Nanobody replacements against a GntR-family regulator

The surface this nanobody covers at the outset is a helical stretch, both charged and greasy, toward the C-terminal end of its target, a GntR-family transcriptional regulator from Peptoniphilaceae. Every structure and binding outcome here comes from computation, with no experimental measurement behind it.

Target sequence: MEIFLNDTKDPLYLKIFFAIREKIMLGQLKNNEQLPSVRELSTQLNVSVLTVKKAYDELEKNGLAFTIAGKGSFVKNIGIDSIKENKLLDIQKILEKILEDAESFGITKDDIENIIKYL

Starting nanobody: QVQLVESGGGLVQAGDSLTLSCAASGRTNSIFLMGWFRQHPGKEREFVASIYWFTKKTYYADSVKGRFTISRDDVKNMVYLQMNSLKPEDTAVYYCAAAEGGSDYDSAEDFAYWGQGTQVTVSS

This is the structural model for those sequences.
Amino acid sequence: MEIFLNDTKDPLYLKIFFAIREKIMLGQLKNNEQLPSVRELSTQLNVSVLTVKKAYDELEKNGLAFTIAGKGSFVKNIGIDSIKENKLLDIQKILEKILEDAESFGITKDDIENIIKYL
Amino acid sequence: QVQLVESGGGLVQAGDSLTLSCAASGRTNSIFLMGWFRQHPGKEREFVASIYWFTKKTYYADSVKGRFTISRDDVKNMVYLQMNSLKPEDTAVYYCAAAEGGSDYDSAEDFAYWGQGTQVTVSS
Repeated sequence: MEIFLNDTKDPLYLKIFFAIREKIMLGQLKNNEQLPSVRELSTQLNVSVLTVKKAYDELEKNGLAFTIAGKGSFVKNIGIDSIKENKLLDIQKILEKILEDAESFGITKDDIENIIKYL
Repeated sequence: QVQLVESGGGLVQAGDSLTLSCAASGRTNSIFLMGWFRQHPGKEREFVASIYWFTKKTYYADSVKGRFTISRDDVKNMVYLQMNSLKPEDTAVYYCAAAEGGSDYDSAEDFAYWGQGTQVTVSS
């Protein structure tokens, strides 16, 4: 598994969590697919075993992974639809504020749709 | 502050089809998930089907899978339950429900808004 850590000030364990979550959300990791061992990923990323374990614990808290003793950690994507829908609700709230502010300048919904089309 | 109104219930024969409709009004831009539940005489409400608002991903109870279809109309804020190959055991009061949040697509506890229900009776 190849992952790229973002260039933010987040703790390393969250960077690993975000990178793996993104692969799960994009379908690059399938349900029940085995994640690398904590040691394997620690070596691959040149980070501590504790940091990787903390990232895997965060995945489990968020319903994105589970562990079978003696066999390893595995992708769990049951919550993907709920996570995606929550993000779309967040995006809708931001767009509503943008449209409300734009209205006071005579900028219409169609104008905003045209901006999106050119992105 | 979402209001839900069901329609389309009635008396039909086994093997018939029926379409239930649910009209959503009020603050519908906060809806996360819509669903149908049913209550058999003397029983608790049970999950039938649900649909995520934006992605339109659908879920069904095993007892109705392949026979029932949930769908929604974006423009009219309508959710439909198409019921095919109806059986007498489908006889129940059918409730439309909506959630503004939560995590479970089939848990009645996560649905904050409920309609008044529409009776479906399937005779043999």

Residues are numbered sequentially along each chain, without an antibody numbering scheme. In the starting model, the binder's CDR2 loop lies against the target from Asp81 to Gln92, centred on Glu85, while CDR1 adds contacts through Asn29 and Phe32. Each mutant is made from, and compared with, the parent sequence, meaning the best design so far. Replacements are always in the binder.

1. Statement: asparagine in place of Tyr52, in CDR2, would impair recognition of the target. True? Result: True, recognition is predicted to suffer. Tyr52 rests against the target's Asp81, Ser82 and Glu85, and with asparagine the binder has no reliable modelled position. A small amide probably cannot cover this stretch of helix as a broad ring does. The parent sequence stays.

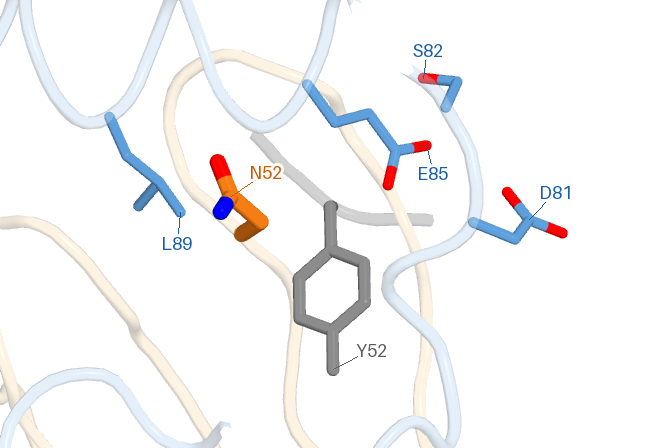
Asparagine in place of Tyr52 near the target's Asp81, Ser82, Glu85 and Leu89, with the old side chain gray, the new one orange and target residues blue. Each close-up shows one of several predicted models, with close polar atoms joined by dashes; a bond that most other predictions lack is treated as absent in the text.

2. Will arginine in place of Tyr59, in CDR2, let the binder engage the target more strongly? Result: No, about as strongly, by prediction. Tyr59 hydrogen-bonds to the target's Asp81. Arginine could in principle pair with that acid, but it makes no lasting contact. Elsewhere, the binder's Gly102 gains a backbone hydrogen bond to Ser82, which may offset the loss. Tyrosine is retained.

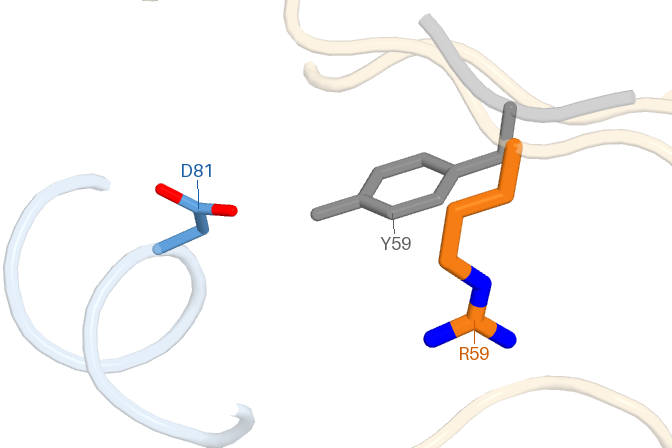
Arginine in place of Tyr59, shown with the target's Asp81.

3. Is a mutant with phenylalanine in place of Gly102, in CDR3, worth synthesizing for tighter binding? Result: Yes, likely worth it, as predicted binding improves. The glycine has no stable hold on the target. Phenylalanine nestles against the target's Arg21, Met25, Leu64, Ile78, Ser82, Ile83 and Asn86, and its backbone hydrogen-bonds to that of Asn62. Burying a ring among so much nonpolar surface plausibly anchors the loop.

Other CDR3 residues engage too: Gly101 and Ser103 form backbone hydrogen bonds to the target's Asn86 and Ser82, respectively, and Asp110 forms a salt bridge with Lys76. The binder's Asn29 loses a hydrogen bond to Glu96. This mutant becomes the parent sequence.

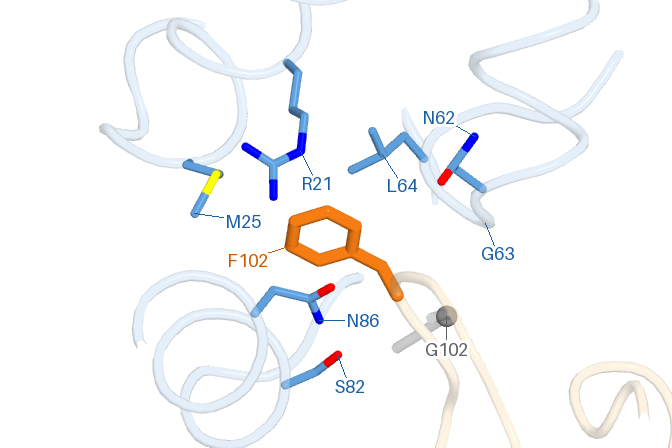
Phenylalanine in place of Gly102 among the target's Arg21, Met25, Asn62, Leu64, Ser82 and Asn86.

4. Does leucine in place of Phe54, in CDR2, hurt binding? Result: Yes, it is predicted to hurt. Phe54 lies on the target's Glu85, Leu88, Leu89 and Gln92 and makes a backbone hydrogen bond to Glu85. The mutant cannot be placed with confidence, so the contacts do not reveal why another hydrophobic residue falls short in this parent sequence. The replacement is set aside.

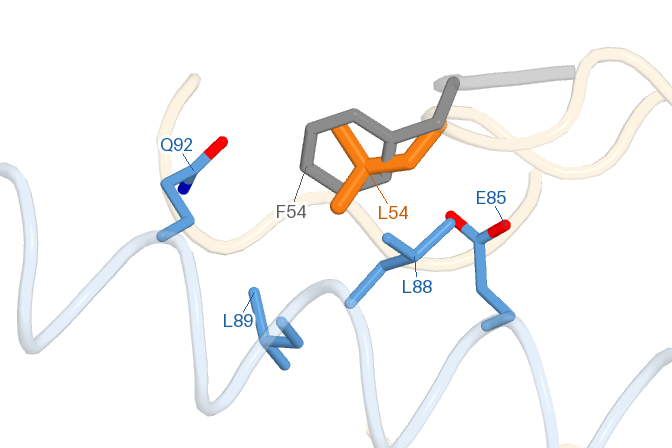
Leucine in place of Phe54 beside the target's Glu85, Leu88, Leu89 and Gln92.

5. Statement: threonine in place of Phe32, glycine in place of Phe54, valine in place of Phe102 and tyrosine in place of Asp110 would together impair recognition. True? Result: True, and the predicted loss is large. No dependable complex emerges. The mutant removes rings from the target's Glu85 and Asn86, from its Leu88 patch and from its Met25 patch, along with the charge that pairs with Lys76. The blame cannot be divided among them, and none is kept.

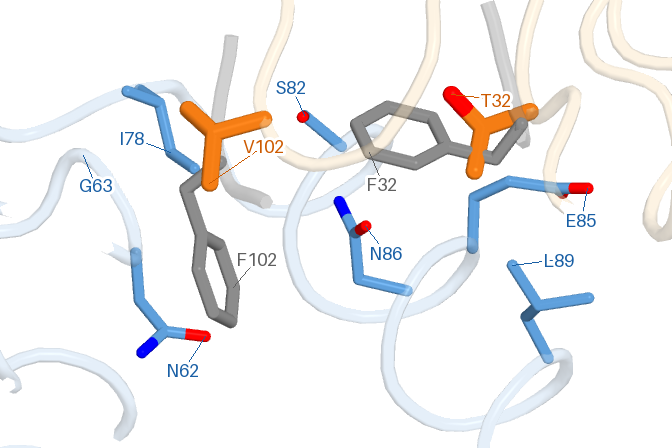
Valine in place of Phe102 and threonine in place of Phe32, with the target's Asn62, Ile78, Ser82, Glu85 and Asn86.

6. Will threonine in place of Phe32, in CDR1, on its own let the binder engage the target more strongly? Result: Yes, more strongly, according to the model. Phenylalanine presses on the target's Glu85 and Asn86, whereas threonine only grazes these and Leu89. The binder's Lys57 also slips off Asp81, so the contacts do not explain the gain. A smaller polar side chain may simply sit more comfortably by these polar residues. This is the new parent sequence, and it shows that a helpful replacement can hide in a losing combination.

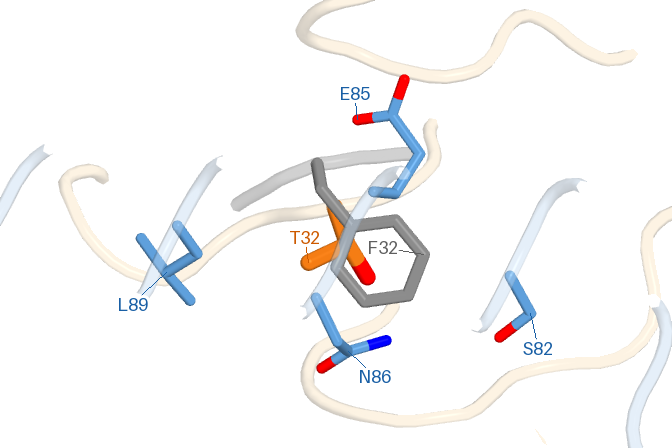
Threonine in place of Phe32 near the target's Ser82, Glu85, Asn86 and Leu89.

7. Is a mutant with glycine in place of Asn29, serine in place of Tyr52, serine in place of Phe54 and isoleucine in place of Thr55 worth synthesizing? Result: No, it is expected to bind far worse. Asn29 only brushes the target, but the others form the heart of the CDR2 contact, with Thr55 leaning on the target's Lys84 and hydrogen-bonding to Glu85. Losing both rings and the threonine hydroxyl together may be why no convincing binding position remains. The parent sequence stands.

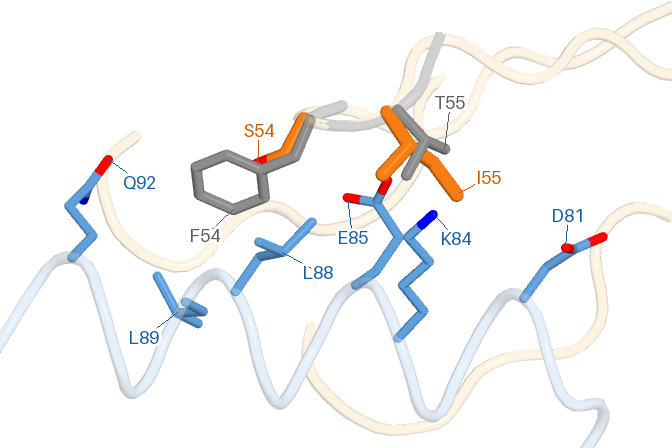
Isoleucine in place of Thr55 and serine in place of Phe54, with the target's Asp81, Lys84, Glu85, Leu88, Leu89 and Gln92.

8. Does combining leucine in place of Phe54, arginine in place of Lys56, asparagine in place of Asp104 and proline in place of Ala108 hurt binding? Result: No, it is predicted to help. Leu54 keeps the contacts that phenylalanine makes. In CDR3, Asn104 hydrogen-bonds to the backbone of the target's Asn77, where aspartate has no persistent contact. Arg56 gives up the lysine's faint touch on Glu85, and Pro108, like the alanine, has no regular partner. The binder's Thr32 now packs against Glu85, and Lys57 returns to Asp81.

No single replacement can take the credit. Leucine at 54 loses in mutant 4, so its effect appears to depend on the surrounding sequence, which here also includes Thr32. All four pass into the parent sequence.

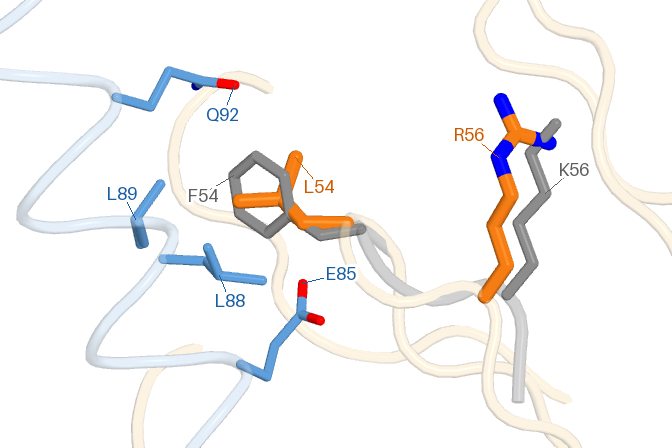
Leucine in place of Phe54 and arginine in place of Lys56, with the target's Glu85, Leu88, Leu89 and Gln92.

9. Statement: aspartate in place of Ser30, in CDR1, would impair recognition. True? Result: Not true; predicted recognition stays steady. Serine skims the target's Leu89 and Lys93, and aspartate forms a salt bridge with Lys93. At the edge of an interface, such a pair may be worth little more than the contacts with water it displaces. Serine stays.

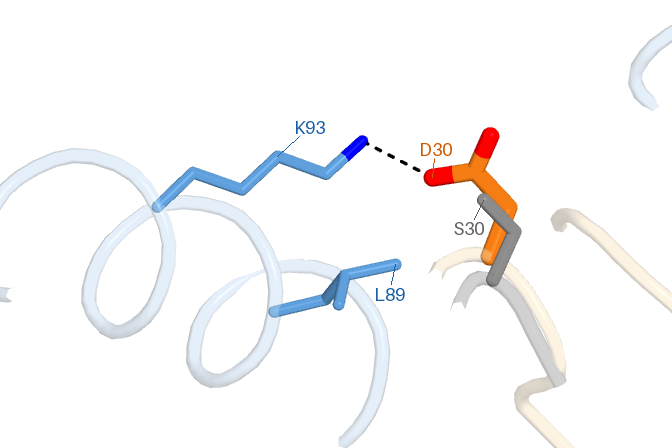
Aspartate in place of Ser30 beside the target's Leu89 and Lys93.

10. Will isoleucine in place of Asn29, isoleucine in place of Leu54, arginine in place of Phe102 and tyrosine in place of Asp110 let the binder engage more strongly? Result: No, much less strongly, by prediction, and without a trustworthy arrangement of the complex. Arginine brings a charge to the largely nonpolar site around the target's Leu64 and Ile78, and tyrosine cannot form the salt bridge with Lys76. These are likely suspects, although the isoleucines at the Leu89 end may contribute. Nothing is carried forward.

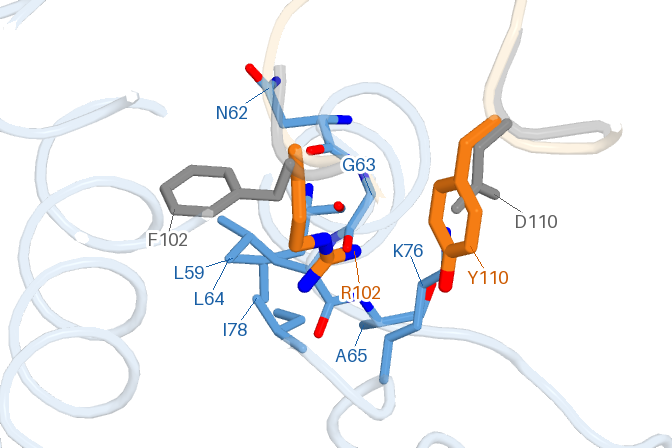
Arginine in place of Phe102 and tyrosine in place of Asp110, with the target's Asn62, Leu64, Lys76 and Ile78.

11. Is a mutant with phenylalanine in place of Tyr52, proline in place of Leu54, tryptophan in place of Gly101 and arginine in place of Ser103 worth synthesizing? Result: No, its predicted binding is far worse, and the model cannot settle on a placement. Tyr52 loses only its hydroxyl, but proline lacks the backbone NH that could bond to the target's Glu85. Bulky residues at 101 and 103 may also crowd the close approach to Asn86 and Ser82. These causes cannot be separated, and the parent sequence remains.

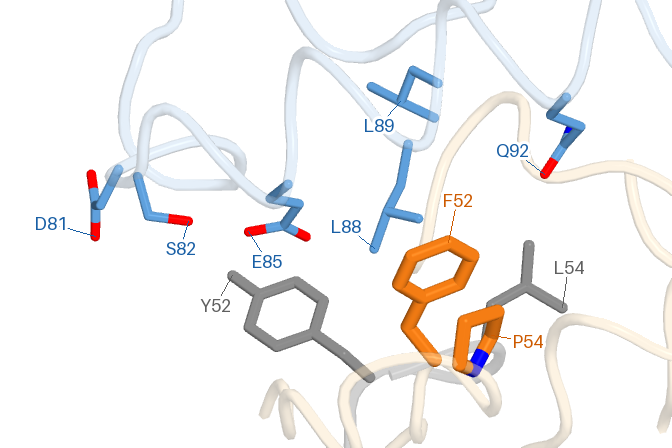
Phenylalanine in place of Tyr52 and proline in place of Leu54 along the target's Asp81, Ser82, Glu85, Leu88, Leu89 and Gln92.

12. Does combining glutamine in place of Leu54, arginine in place of Tyr59, tyrosine in place of Gly101 and histidine in place of Ser103 hurt binding? Result: Yes, the computed damage is large, and no credible docking survives. Glutamine puts a polar group by the target's Leu88 and Leu89, and the small residues flanking the binder's Phe102 again grow large. Arginine at 59 removes the tyrosine's hold on Asp81, though it is neutral alone in an earlier parent sequence, which casts more suspicion on the others. The mutant is dropped.

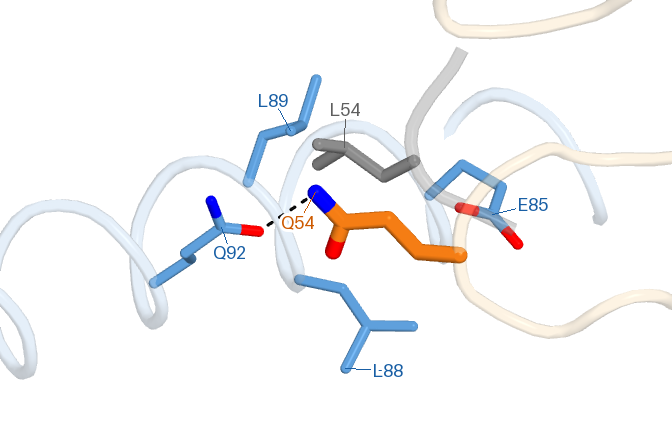
Glutamine in place of Leu54 beside the target's Glu85, Leu88, Leu89 and Gln92.

13. Statement: methionine in place of Tyr52 would impair recognition. True? Result: True, recognition is predicted to be greatly impaired. Methionine still meets the target's Asp81, Ser82 and Glu85, and the binder's Lys57 even gains a salt bridge with Asp81, so the contacts do not account for the drop. Taken with the asparagine mutant, this suggests that tyrosine's flat, rigid shape matters. Tyr52 is kept.

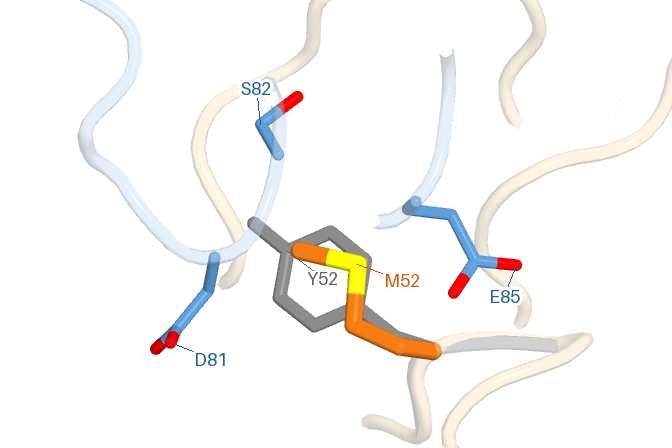
Methionine in place of Tyr52, with the target's Asp81, Ser82 and Glu85.

14. Will serine in place of Asn29, in CDR1, let the binder engage the target more strongly? Result: No, modelled binding is about as strong. Both small polar residues only just reach the target's Leu89, so there is probably little to gain or lose in the exchange. The parent sequence is unchanged.

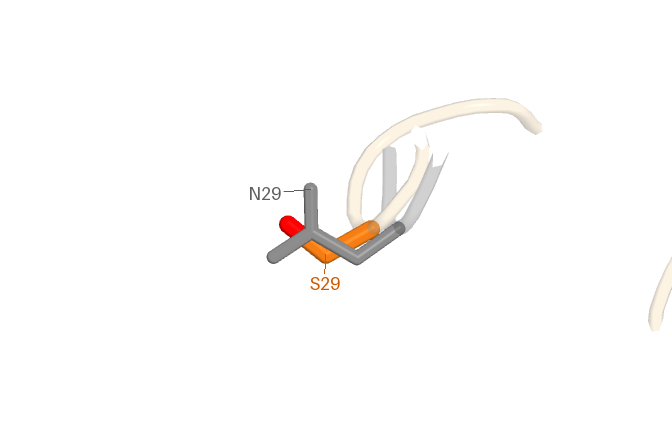
Serine in place of Asn29, with no target residue close enough to be drawn.

15. Is a mutant with tyrosine in place of Leu54 worth synthesizing? Result: No, it is predicted to bind worse. Tyrosine preserves leucine's contacts and adds a hydrogen bond to the target's Gln92, but the binder's Lys57 loses touch with Asp81. The larger, more polar side chain may shift CDR2 enough to outweigh the new bond. Leucine stays.

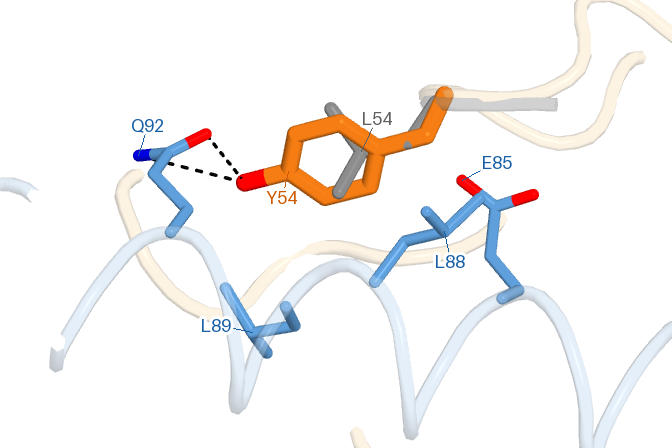
Tyrosine in place of Leu54 against the target's Glu85, Leu88, Leu89 and Gln92.

The best design overall is mutant 8, which carries Thr32, Leu54, Arg56, Phe102, Asn104 and Pro108. It is predicted to bind far better than the starting nanobody, although confidence in its modelled interface is only moderate.

Final sequence: QVQLVESGGGLVQAGDSLTLSCAASGRTNSITLMGWFRQHPGKEREFVASIYWLTRKTYYADSVKGRFTISRDDVKNMVYLQMNSLKPEDTAVYYCAAAEGFSNYDSPEDFAYWGQGTQVTVSS

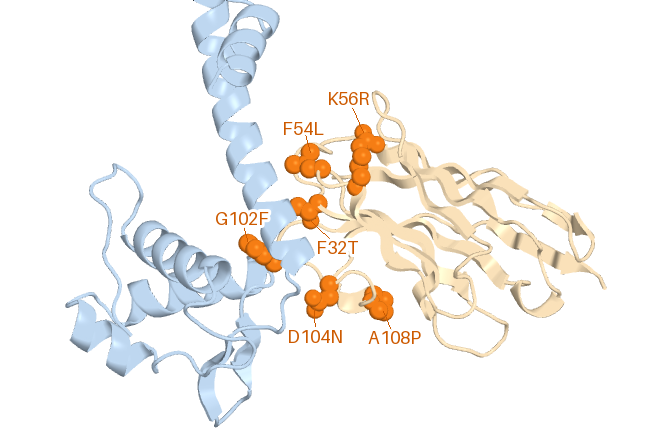
The whole final complex, with the target pale blue, the binder pale orange and side chains that differ from the start as orange spheres.

What does this target want from a binder? The predictions favor a grip by two loops. In CDR3, they favor phenylalanine at 102, set against the target's Met25, Leu64, Ile78 and Ile83. Around it, the best design has small residues at 101 and 103, asparagine at 104 for the Asn77 backbone and an acid at 110 for Lys76, though none of these is tested alone. In CDR2, they favor tyrosine at 52 and a nonpolar residue at 54 over the target's Leu88 and Leu89, either phenylalanine or leucine depending on context. The binder's Trp53, Leu54 and Thr55 all hydrogen-bond to the target's Glu85. In CDR1, threonine is preferred to phenylalanine at 32, while 29 and 30 tolerate the small polar replacements tried singly.

The predictions argue against asparagine or methionine at 52 and tyrosine at 54. Less directly, since the evidence comes from combinations, they also argue against polar residues, glycine or proline at 54, shrinking or charging 102, enlarging its neighbours and removing the acid at 110. An extra hydrogen bond or salt bridge is not in itself enough to improve predicted binding.